# Substitutions in a minibinder against a Bacillota NlpC/P60 family protein

Target, an NlpC/P60 family protein from Bacillota (possibly a single domain of it): MEKMTENMIHWAESKLGSTEYAGWCLSFIEDALEISNGIEIFGGDSAKESCEMYYDAIQTGVPERGAFVFYDCLCPSENGPVGWGHCGISLGDGRVIHAWDIVRIDDYLAIEKLTALTGDHPKYLGWVALERVLSQKPIM

Starting minibinder, 78 residues: QLSKAEEIREMLDEGKVKNVAEAKEFFREFLEENPDLSEEEKERVRKVYRLMKRYFQAIKRGKSPGIVRIILRALRRQ

Structure prediction before any mutation:
Amino acid sequence: MEKMTENMIHWAESKLGSTEYAGWCLSFIEDALEISNGIEIFGGDSAKESCEMYYDAIQTGVPERGAFVFYDCLCPSENGPVGWGHCGISLGDGRVIHAWDIVRIDDYLAIEKLTALTGDHPKYLGWVALERVLSQKPIM
Amino acid sequence: QLSKAEEIREMLDEGKVKNVAEAKEFFREFLEENPDLSEEEKERVRKVYRLMKRYFQAIKRGKSPGIVRIILRALRRQ
């Protein structure tokens, strides 16, 4: 578990400043876990759906290192604003690495100050330990 | 390599794989049935799965046809 966490975080940090994942926050954190560790998971089609899938294990407070961190947020779509949410990976010291306009690091509560193209702001929901994310059967 | 991409595109066109869950199961079985693949070949299969995941997530989220077409072109290159 600790090795998988560090693999994921090192991969995520290698993308700092990249625009590759703009608008694809869930794809970013899942790719970080999947590519760095040679596994495949499914955590839903959006950050909102992913949060719902892991809701039984959601916790509040400062996220532990490697946790998936979730926010409520209205995102732009062809059919108007949609609550696809937002998400990132906790660095364990209150910082979160996430794909907003670029892959960036922000304090987990400072993320609530960001403004989406809808005019909305992310609203912190909590975090899910990496162990819960991995409890689904990966492609093996 | 081209045959894998063509097979996947045909599966999408024929509706044989309709969502991420079905894609995940297909690729899990494919890797299990082909244990002799090199690590490089396995990684190409995993990349195809990741692209299919993005494709289904894009159409479910109502992404424009242009973004979907870009993802499909990337699938052909695997």
């Amino acid at each position: 578990m600790e090795k998988m966490t560090e693999n994921m975080i090192h991969w995520a940090e290698s993308k700092l400043g990249s625009t590759e994942y703009a608008g694809w926050c869930l794809s970013f954190i899942e790719d970080a876990l999947e590519i760095s560790n040679g596994i495949e998971i499914f955590g839903g089609d959006s950050a909102k759906e992913s949060c719902e899938m892991y809701y039984d294990a959601i916790q509040t407070g400062v996220p532990e290192r490697g946790a998936f961190v979730f926010y409520d947020c209205l995102c732009p779509s062809e059919n108007g604003p949609v609550g696809w949410g937002h998400c990132g990976i906790s660095l364990g010291d209150g910082r979160v690495i996430h794909a907003w306009d670029i892959v960036r690091i922000d304090d987990y509560l400072a993320i609530e100050k960001l403004t989406a193209l809808t005019g909305d702001h992310p609203k912190y929901l909590g975090w899910v330990a990496l162990e819960r994310v991995l409890s689904q059967k990966p492609i093996m | 390599q081209l045959s894998k991409a063509e097979e996947i595109r045909e599966m999408l066109d024929e509706g044989k794989v309709k969502n991420v869950a079905e894609a995940k199961e297909f690729f899990r079985e494919f890797l299990e049935e082909n244990p002799d693949l090199s690590e490089e070949e396995k990684e190409r299969v995993r990349k195809v799965y990741r692209l299919m995941k993005r494709y289904f997530q894009a159409i479910k989220r109502g992404k424009s046809p242009g973004i979907v077409r870009i993802i499909l072109r990337a699938l052909r290159r695997q």

The target site combined acidic residues (Glu30, Asp31, Glu34, Glu40, Asp45, Glu49), aromatic loop residues (Tyr21, Trp24, Phe42, Trp84) and several loop glycines. The starting design could not be placed reliably on the target. All structures and binding effects described here were predicted by a model, and none was measured experimentally.

Each step was applied to the best design so far, called the reference, and compared with it. Substituted residues always belong to the binder.

## Step 1: Ala21Gln + Lys24Ala + Lys63Phe

Ala21 and Lys24 sat in helix 2 and Lys63 in a loop, none with an assignable partner. The new design was predicted to bind far better and became the reference.

A defined complex appeared, in which Phe63 lay against target Trp24, Ala24 met target Ile139, and Gln21 grazed target Phe42. Trading flexible, charged lysines for nonpolar groups plausibly suited these hydrophobic partners, although no single substitution could be credited.

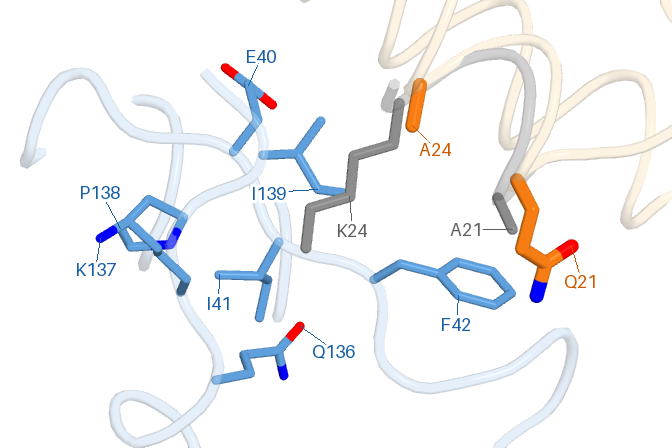
Lys24Ala and Ala21Gln near target Phe42 and Ile139, with old side chains in gray, new ones in orange and target residues in blue. The close-ups each come from a single predicted structure, whose polar contacts are dashed; only those that persist from model to model count as bonds in the text.

## Step 2: Ile71Val

Ile71, in helix 4, rested on target Trp24. Shortening it was predicted to weaken binding greatly, and the reference was kept. The binder no longer had a dependable placement, which suggested that, in this background, packing around the indole ring could not spare even one carbon.

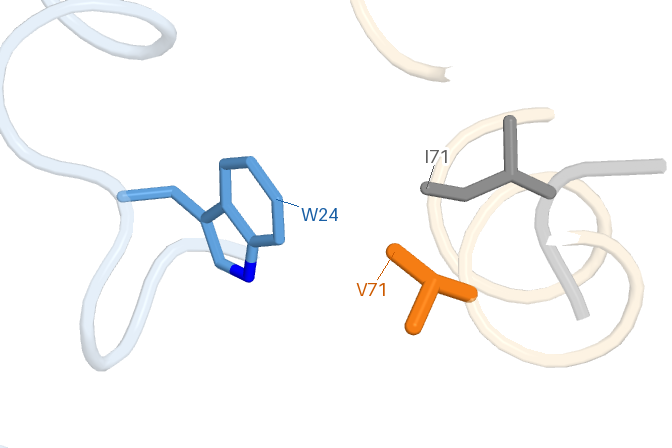
Ile71Val beside target Trp24.

## Step 3: Ala58Leu

Ala58 touched the same target Trp24 from helix 3. Leucine was predicted to destabilize the complex severely and was discarded. No clear binding mode remained, perhaps because the branched side chain crowded a space that fitted a methyl group.

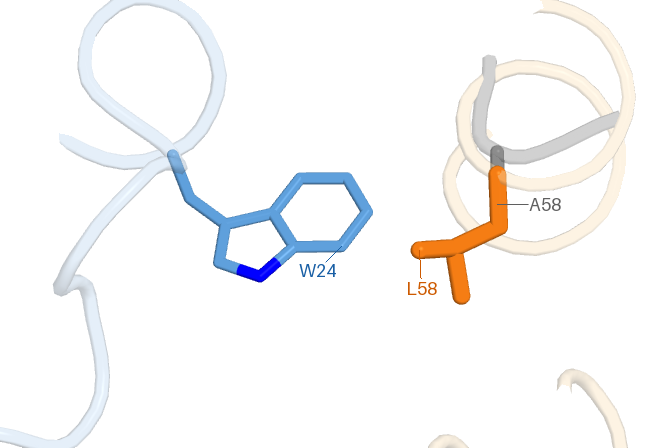
Ala58Leu beside target Trp24.

## Step 4: Val20Thr + Gln21Asp + Ala24Asn + Arg61Gln

In helix 2, Val20 and, marginally, Gln21 contacted target Phe42, while Ala24 met target Ile139. Arg61, in helix 3, hydrogen-bonded to the target's Gly23 backbone and leaned on its Trp84. The variant was predicted to bind far worse and was dropped.

Its position on the target was uncertain. Polar groups at hydrophobic contacts and a more negative charge facing an acidic site could both have contributed.

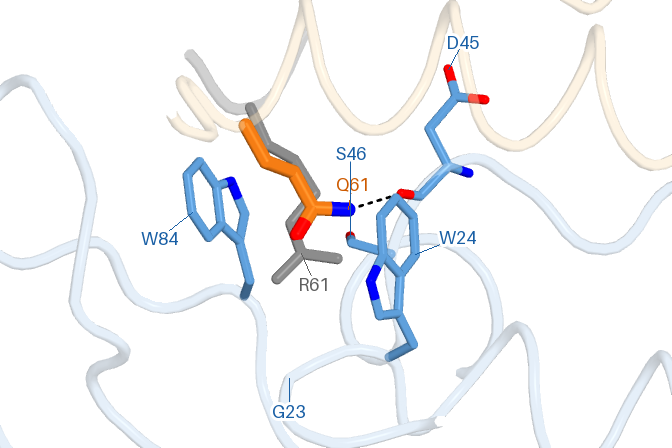
Arg61Gln among target Gly23, Asp45, Ser46 and Trp84.

## Step 5: Gln21Met

Gln21 only brushed target Phe42. Methionine was predicted to leave binding essentially unchanged, so glutamine stayed. Met21 packed more fully against the ring, but extra nonpolar contact here apparently offered little net benefit.

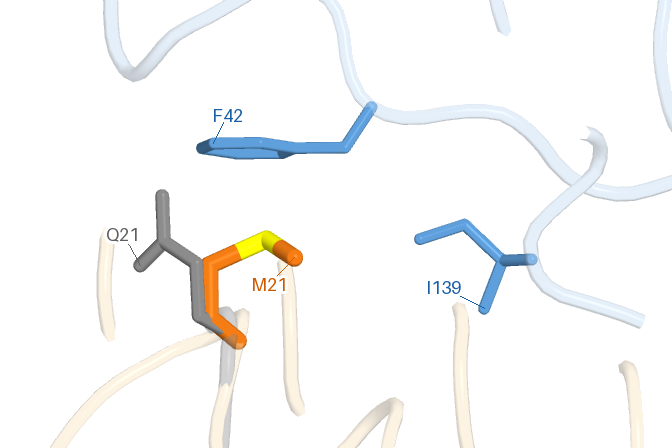
Gln21Met near target Phe42 and Ile139.

## Step 6: Lys53Met

From helix 3, Lys53 formed salt bridges with the target's Glu30 and Glu34, hydrogen-bonded to its Ile41 backbone and lay along its Phe42. The substitution was predicted to weaken binding sharply and was not kept.

No reliable complex emerged. Methionine resembles the aliphatic stem of lysine but lacks its ammonium group, so the charged, hydrogen-bonding tip was probably what mattered.

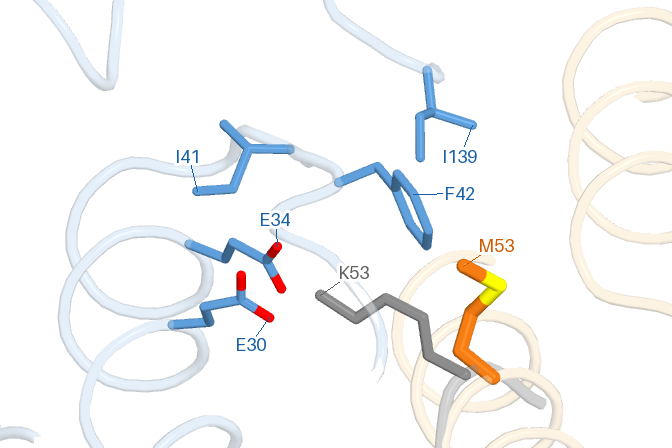
Lys53Met with target Glu30, Glu34, Ile41 and Phe42.

## Step 7: Arg28Glu

Arg28, in helix 2, made only glancing contact with target Ile139. Reversing its charge was predicted to destabilize the complex greatly, and arginine was retained. The binder lost its defined placement. So slight a contact did not explain this, though longer-range repulsion from the acidic target might.

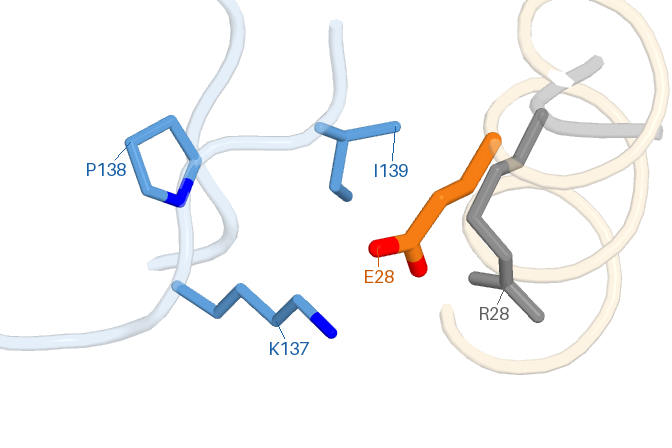
Arg28Glu near target Lys137, Pro138 and Ile139.

## Step 8: Tyr49Phe + Arg50Lys + Lys60Ser

All three positions lay in helix 3. Tyr49 touched target Glu40, Ile139 and Met140 and hydrogen-bonded to the target's Ile41 backbone. Arg50 lay against target Glu34 and Ile35 and formed a salt bridge with target Glu40, while Lys60 paired with target Asp45 and Glu49. The combination was predicted to bind far worse and was set aside.

New contacts could not be assigned. Loss of the tyrosine hydroxyl, the arginine's guanidinium or the charge at position 60 could each have been responsible.

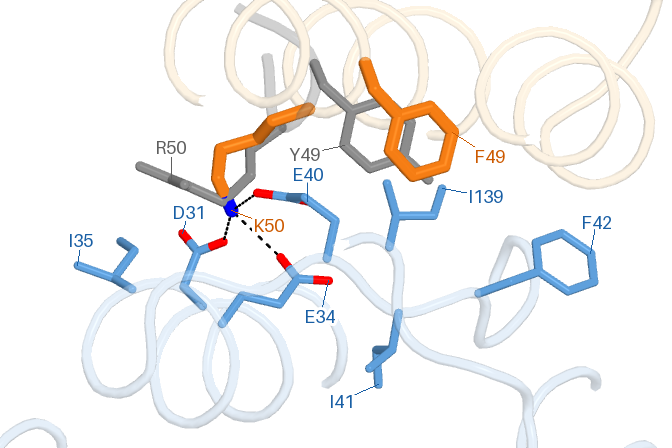
Arg50Lys and Tyr49Phe with target Glu34, Ile35, Glu40 and Ile41.

## Step 9: Val20Ser

Val20 sat against target Phe42. Serine was predicted to strengthen binding and entered the reference.

Ser20 kept that contact and added a hydrogen bond to target Asp45, a likely source of the gain, since a hydroxyl can donate to a carboxylate and valine cannot. Elsewhere, binder Ala24 reached target Phe42, Arg54 reached target Tyr21, and Leu31 moved from target Met140 to Glu40, while binder Arg50 lost its salt bridge.

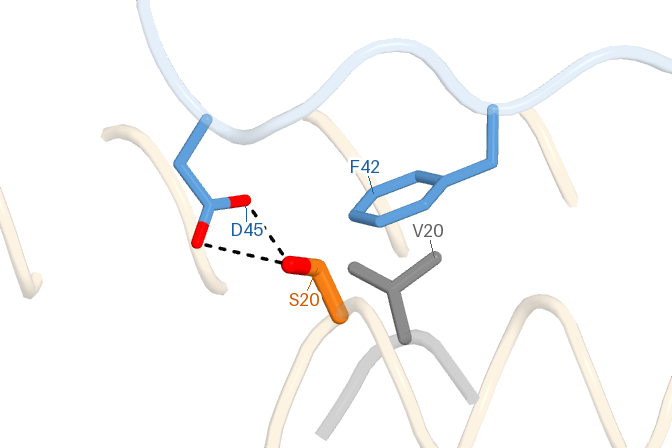
Val20Ser with target Phe42 and Asp45.

## Step 10: Phe26Tyr + Phe27Tyr

In helix 2, Phe26 had no consistent target partner and Phe27 rested on target Glu40. The added hydroxyls were predicted to weaken binding, and the reference stood.

Tyr26 remained off the interface and Tyr27 still met target Glu40. Binder Arg61 gained a backbone hydrogen bond to target Trp84, but Arg46 and Lys53 lost their bonds to the target backbone at Gly38 and Ile41. A small shift in helix packing may have been the cause.

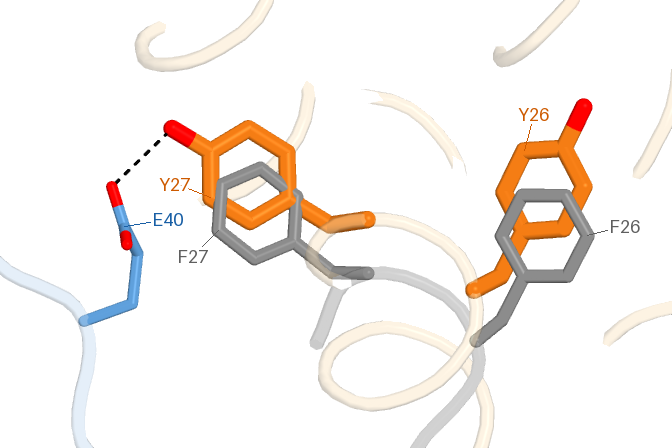
Phe27Tyr and Phe26Tyr, shown with target Glu40.

## Step 11: Ser20Asn + Gln57Lys

Ser20 engaged target Phe42 and Asp45. Gln57, in helix 3, hydrogen-bonded to the target's Ser27 and Gly44 backbone and touched its Asp45. The pair was predicted to bind much worse and was rejected.

Asn20 preserved the bond to target Asp45, and Lys57 formed a salt bridge with target Glu30. However, the glutamine's hydrogen bonds vanished, as did packing that included binder Ala58 on target Trp24. The new charge pair apparently could not make up for a disturbed fit.

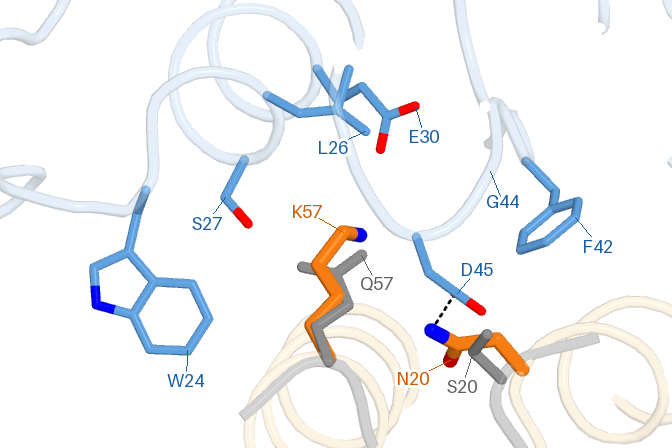
Gln57Lys and Ser20Asn with target Ser27, Glu30, Gly44 and Asp45.

## Step 12: Arg61Thr

Arg61 spanned the target's Gly23 backbone and Trp84. Threonine was predicted to destabilize the complex heavily and was not adopted. The binder's orientation became uncertain. A short, beta-branched residue probably could not reach these partners, and it also suits a helix less well.

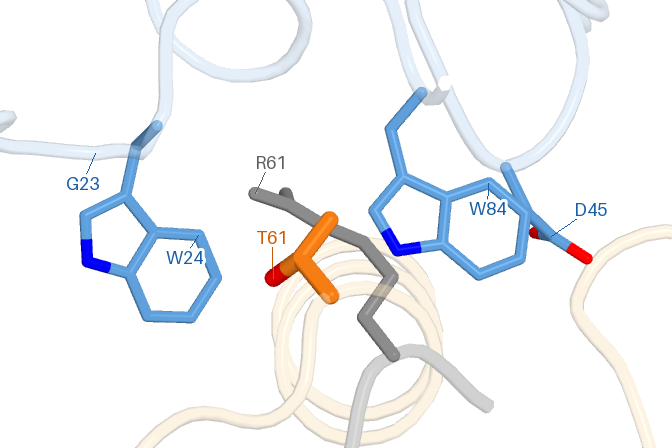
Arg61Thr near target Gly23, Trp24 and Trp84.

## Step 13: Phe27Gln + Arg28His + Arg54Leu + Arg61Gln

Phe27 contacted target Glu40, and Arg28 skimmed target Gln136. Arg54, in helix 3, lay against target Tyr21 and Trp24 and formed a salt bridge with target Asp31, while Arg61 met target Gly23 and Trp84. Together the substitutions were predicted to weaken binding greatly, leaving the reference in place.

No trustworthy arrangement was found. Removing three arginines opposite an acidic surface was a plausible cause, but individual effects could not be separated.

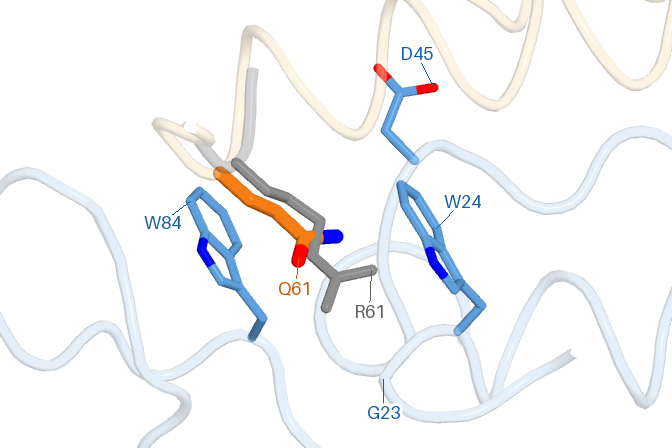
Arg61Gln with target Gly23, Trp24, Asp45 and Trp84.

## Step 14: Arg54Trp + Phe63Leu

Arg54 and Phe63 both touched target Trp24, and the arginine also engaged target Tyr21 and Asp31. This design was predicted to bind far worse and was abandoned.

Both new residues still contacted target Trp24, joined by binder Arg61, but the salt bridge was gone and binder Ala58 and Ile71 left the ring. The bulky tryptophan may have displaced its neighbours in addition to removing a useful charge.

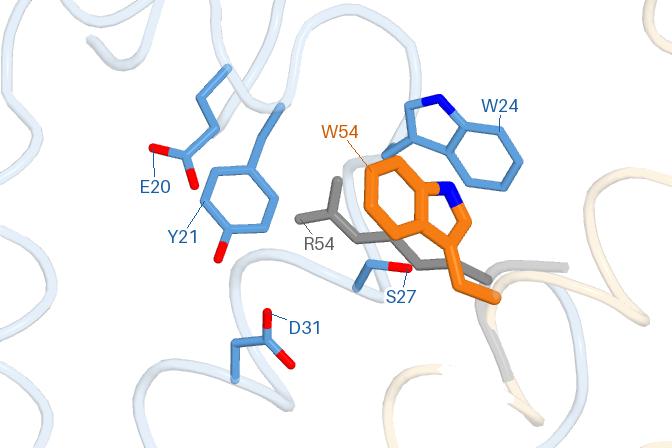
Arg54Trp among target Tyr21, Trp24, Ser27 and Asp31.

## Step 15: Ala23Leu + Tyr49Thr

Ala23, in helix 2, had no persistent target contact, while Tyr49 touched target Glu40 and bonded to the target's Ile41 backbone. The pair was predicted to stabilize the complex and was carried forward.

Leu23 and Thr49 both packed against target Phe42, and Thr49 still met target Glu40. Binder Ser20 and Gln21 left the ring and gained hydrogen bonds, the former from its backbone to target Asp45, the latter to the target backbone at Phe42 and Gly43. Enlarging one side chain while shrinking another may have made a better pocket for the ring, though neither was tested alone.

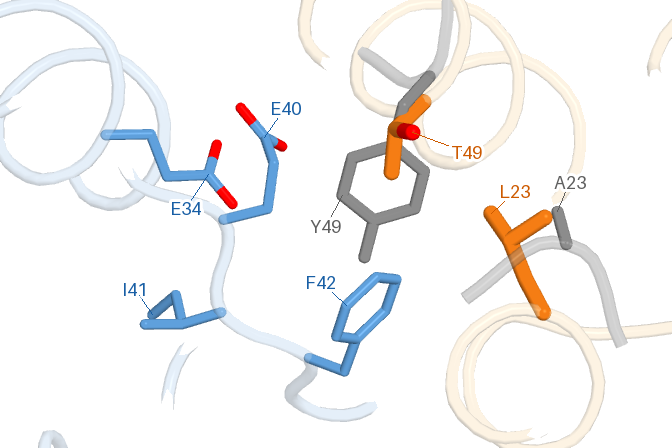
Tyr49Thr and Ala23Leu with target Glu40, Ile41 and Phe42.

## Step 16: Phe56His + Gln57His + Arg61His + Phe63Ile

In helix 3, Gln57 and, faintly, Phe56 touched target Asp45, and Arg61 engaged target Gly23, Ser77 and Trp84. Phe63 lay on target Trp24. The set was predicted to destabilize the complex severely and was not retained.

The binder had no well-defined position. Rigid, mostly neutral histidines may have lacked the reach of glutamine and arginine, and losing the ring at position 63 may have added to the cost.

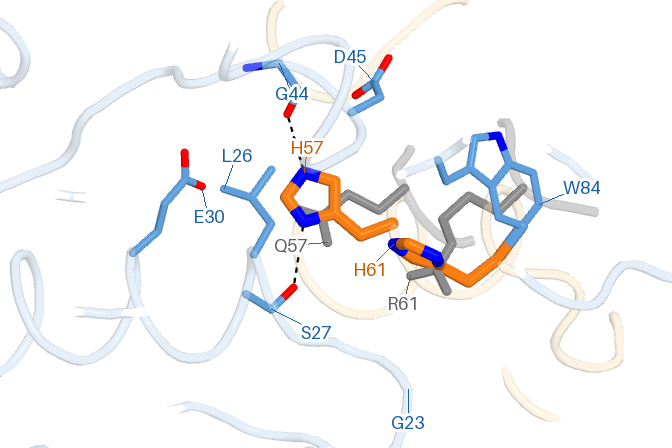
Arg61His and Gln57His near target Gly23, Ser27, Asp45 and Trp84.

## Step 17: Asp13Glu + Phe27Tyr + Arg61Gln + Ile71Val

Asp13, in helix 1, had no regular target partner, and Phe27 now only grazed target Phe42 and Ile139. Arg61 engaged target Gly23, Ser77 and Trp84, and Ile71 rested on target Trp24. The variant was predicted to bind better and became the reference.

Glu13 stayed off the interface, Tyr27 packed against target Glu40 and Phe42, and Val71 kept target Trp24. Gln61 hydrogen-bonded to the target's Asp45 backbone, touched its Ser46 and Trp84, and used its own backbone to bond to target Ser77 and Trp84. Binder Gly62 gained a backbone-to-backbone bond with target Glu78, and binder Ile67 reached target Trp24, while Arg28 and Leu31 released target Ile139.

Three of these substitutions had appeared in designs predicted to bind worse, Ile71Val on its own. The reshaped interface or the accompanying changes may have accommodated them, with Ile67 perhaps compensating for the smaller valine.

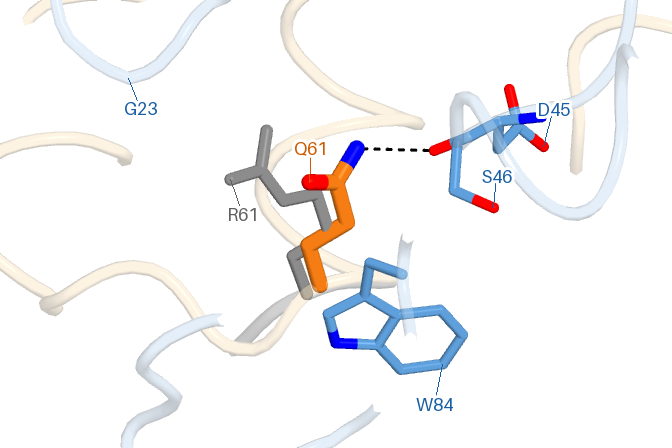
Arg61Gln with target Gly23, Asp45, Ser46 and Trp84.

## The final design

The design from step 17 was the best overall. Its interface was confidently modelled, and it was predicted to bind far better than the start. It carried Asp13Glu + Val20Ser + Ala21Gln + Ala23Leu + Lys24Ala + Phe27Tyr + Tyr49Thr + Arg61Gln + Lys63Phe + Ile71Val.

Final sequence: QLSKAEEIREMLEEGKVKNSQELAEFYREFLEENPDLSEEEKERVRKVTRLMKRYFQAIKQGFSPGIVRIVLRALRRQ

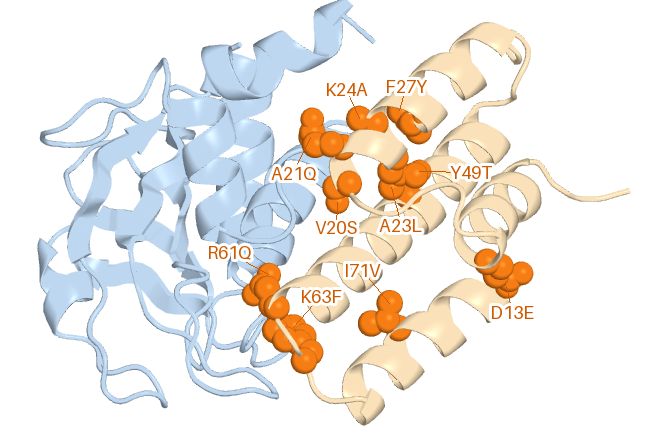
The final complex, with the target in pale blue, the binder in pale orange and side chains that differ from the start as orange spheres.

## What this target wants from a binder

The predictions favored positive side chains along helix 3, facing the target's acids: Lys53 to Glu30 and Glu34, Arg54 to Asp31, Arg50 to Glu40, and Lys60 to Glu49. The evidence was clearest for Lys53, the only one of these replaced alone.

They also favored close packing around the target's rings. Target Phe42 was surrounded by binder Leu23, Ala24, Tyr27 and Thr49, and target Trp24 by aromatic Phe63 and aliphatic Ile67 and Val71, with nearby position 58 best left small. Neutral polar residues, namely binder Ser20, Gln21 and Gln61, supplied hydrogen bonds to the target loop from Phe42 to Asp45. At position 61, arginine or glutamine could serve, depending on the background.

The predictions disfavored uncharged methionine at binder position 53, an acid at 28, leucine at 58 and threonine at 61, as well as every combination that replaced Arg54 or Gln57. Other preferences depended on context, so a substitution predicted to weaken binding in one design could be worth revisiting once the interface had changed.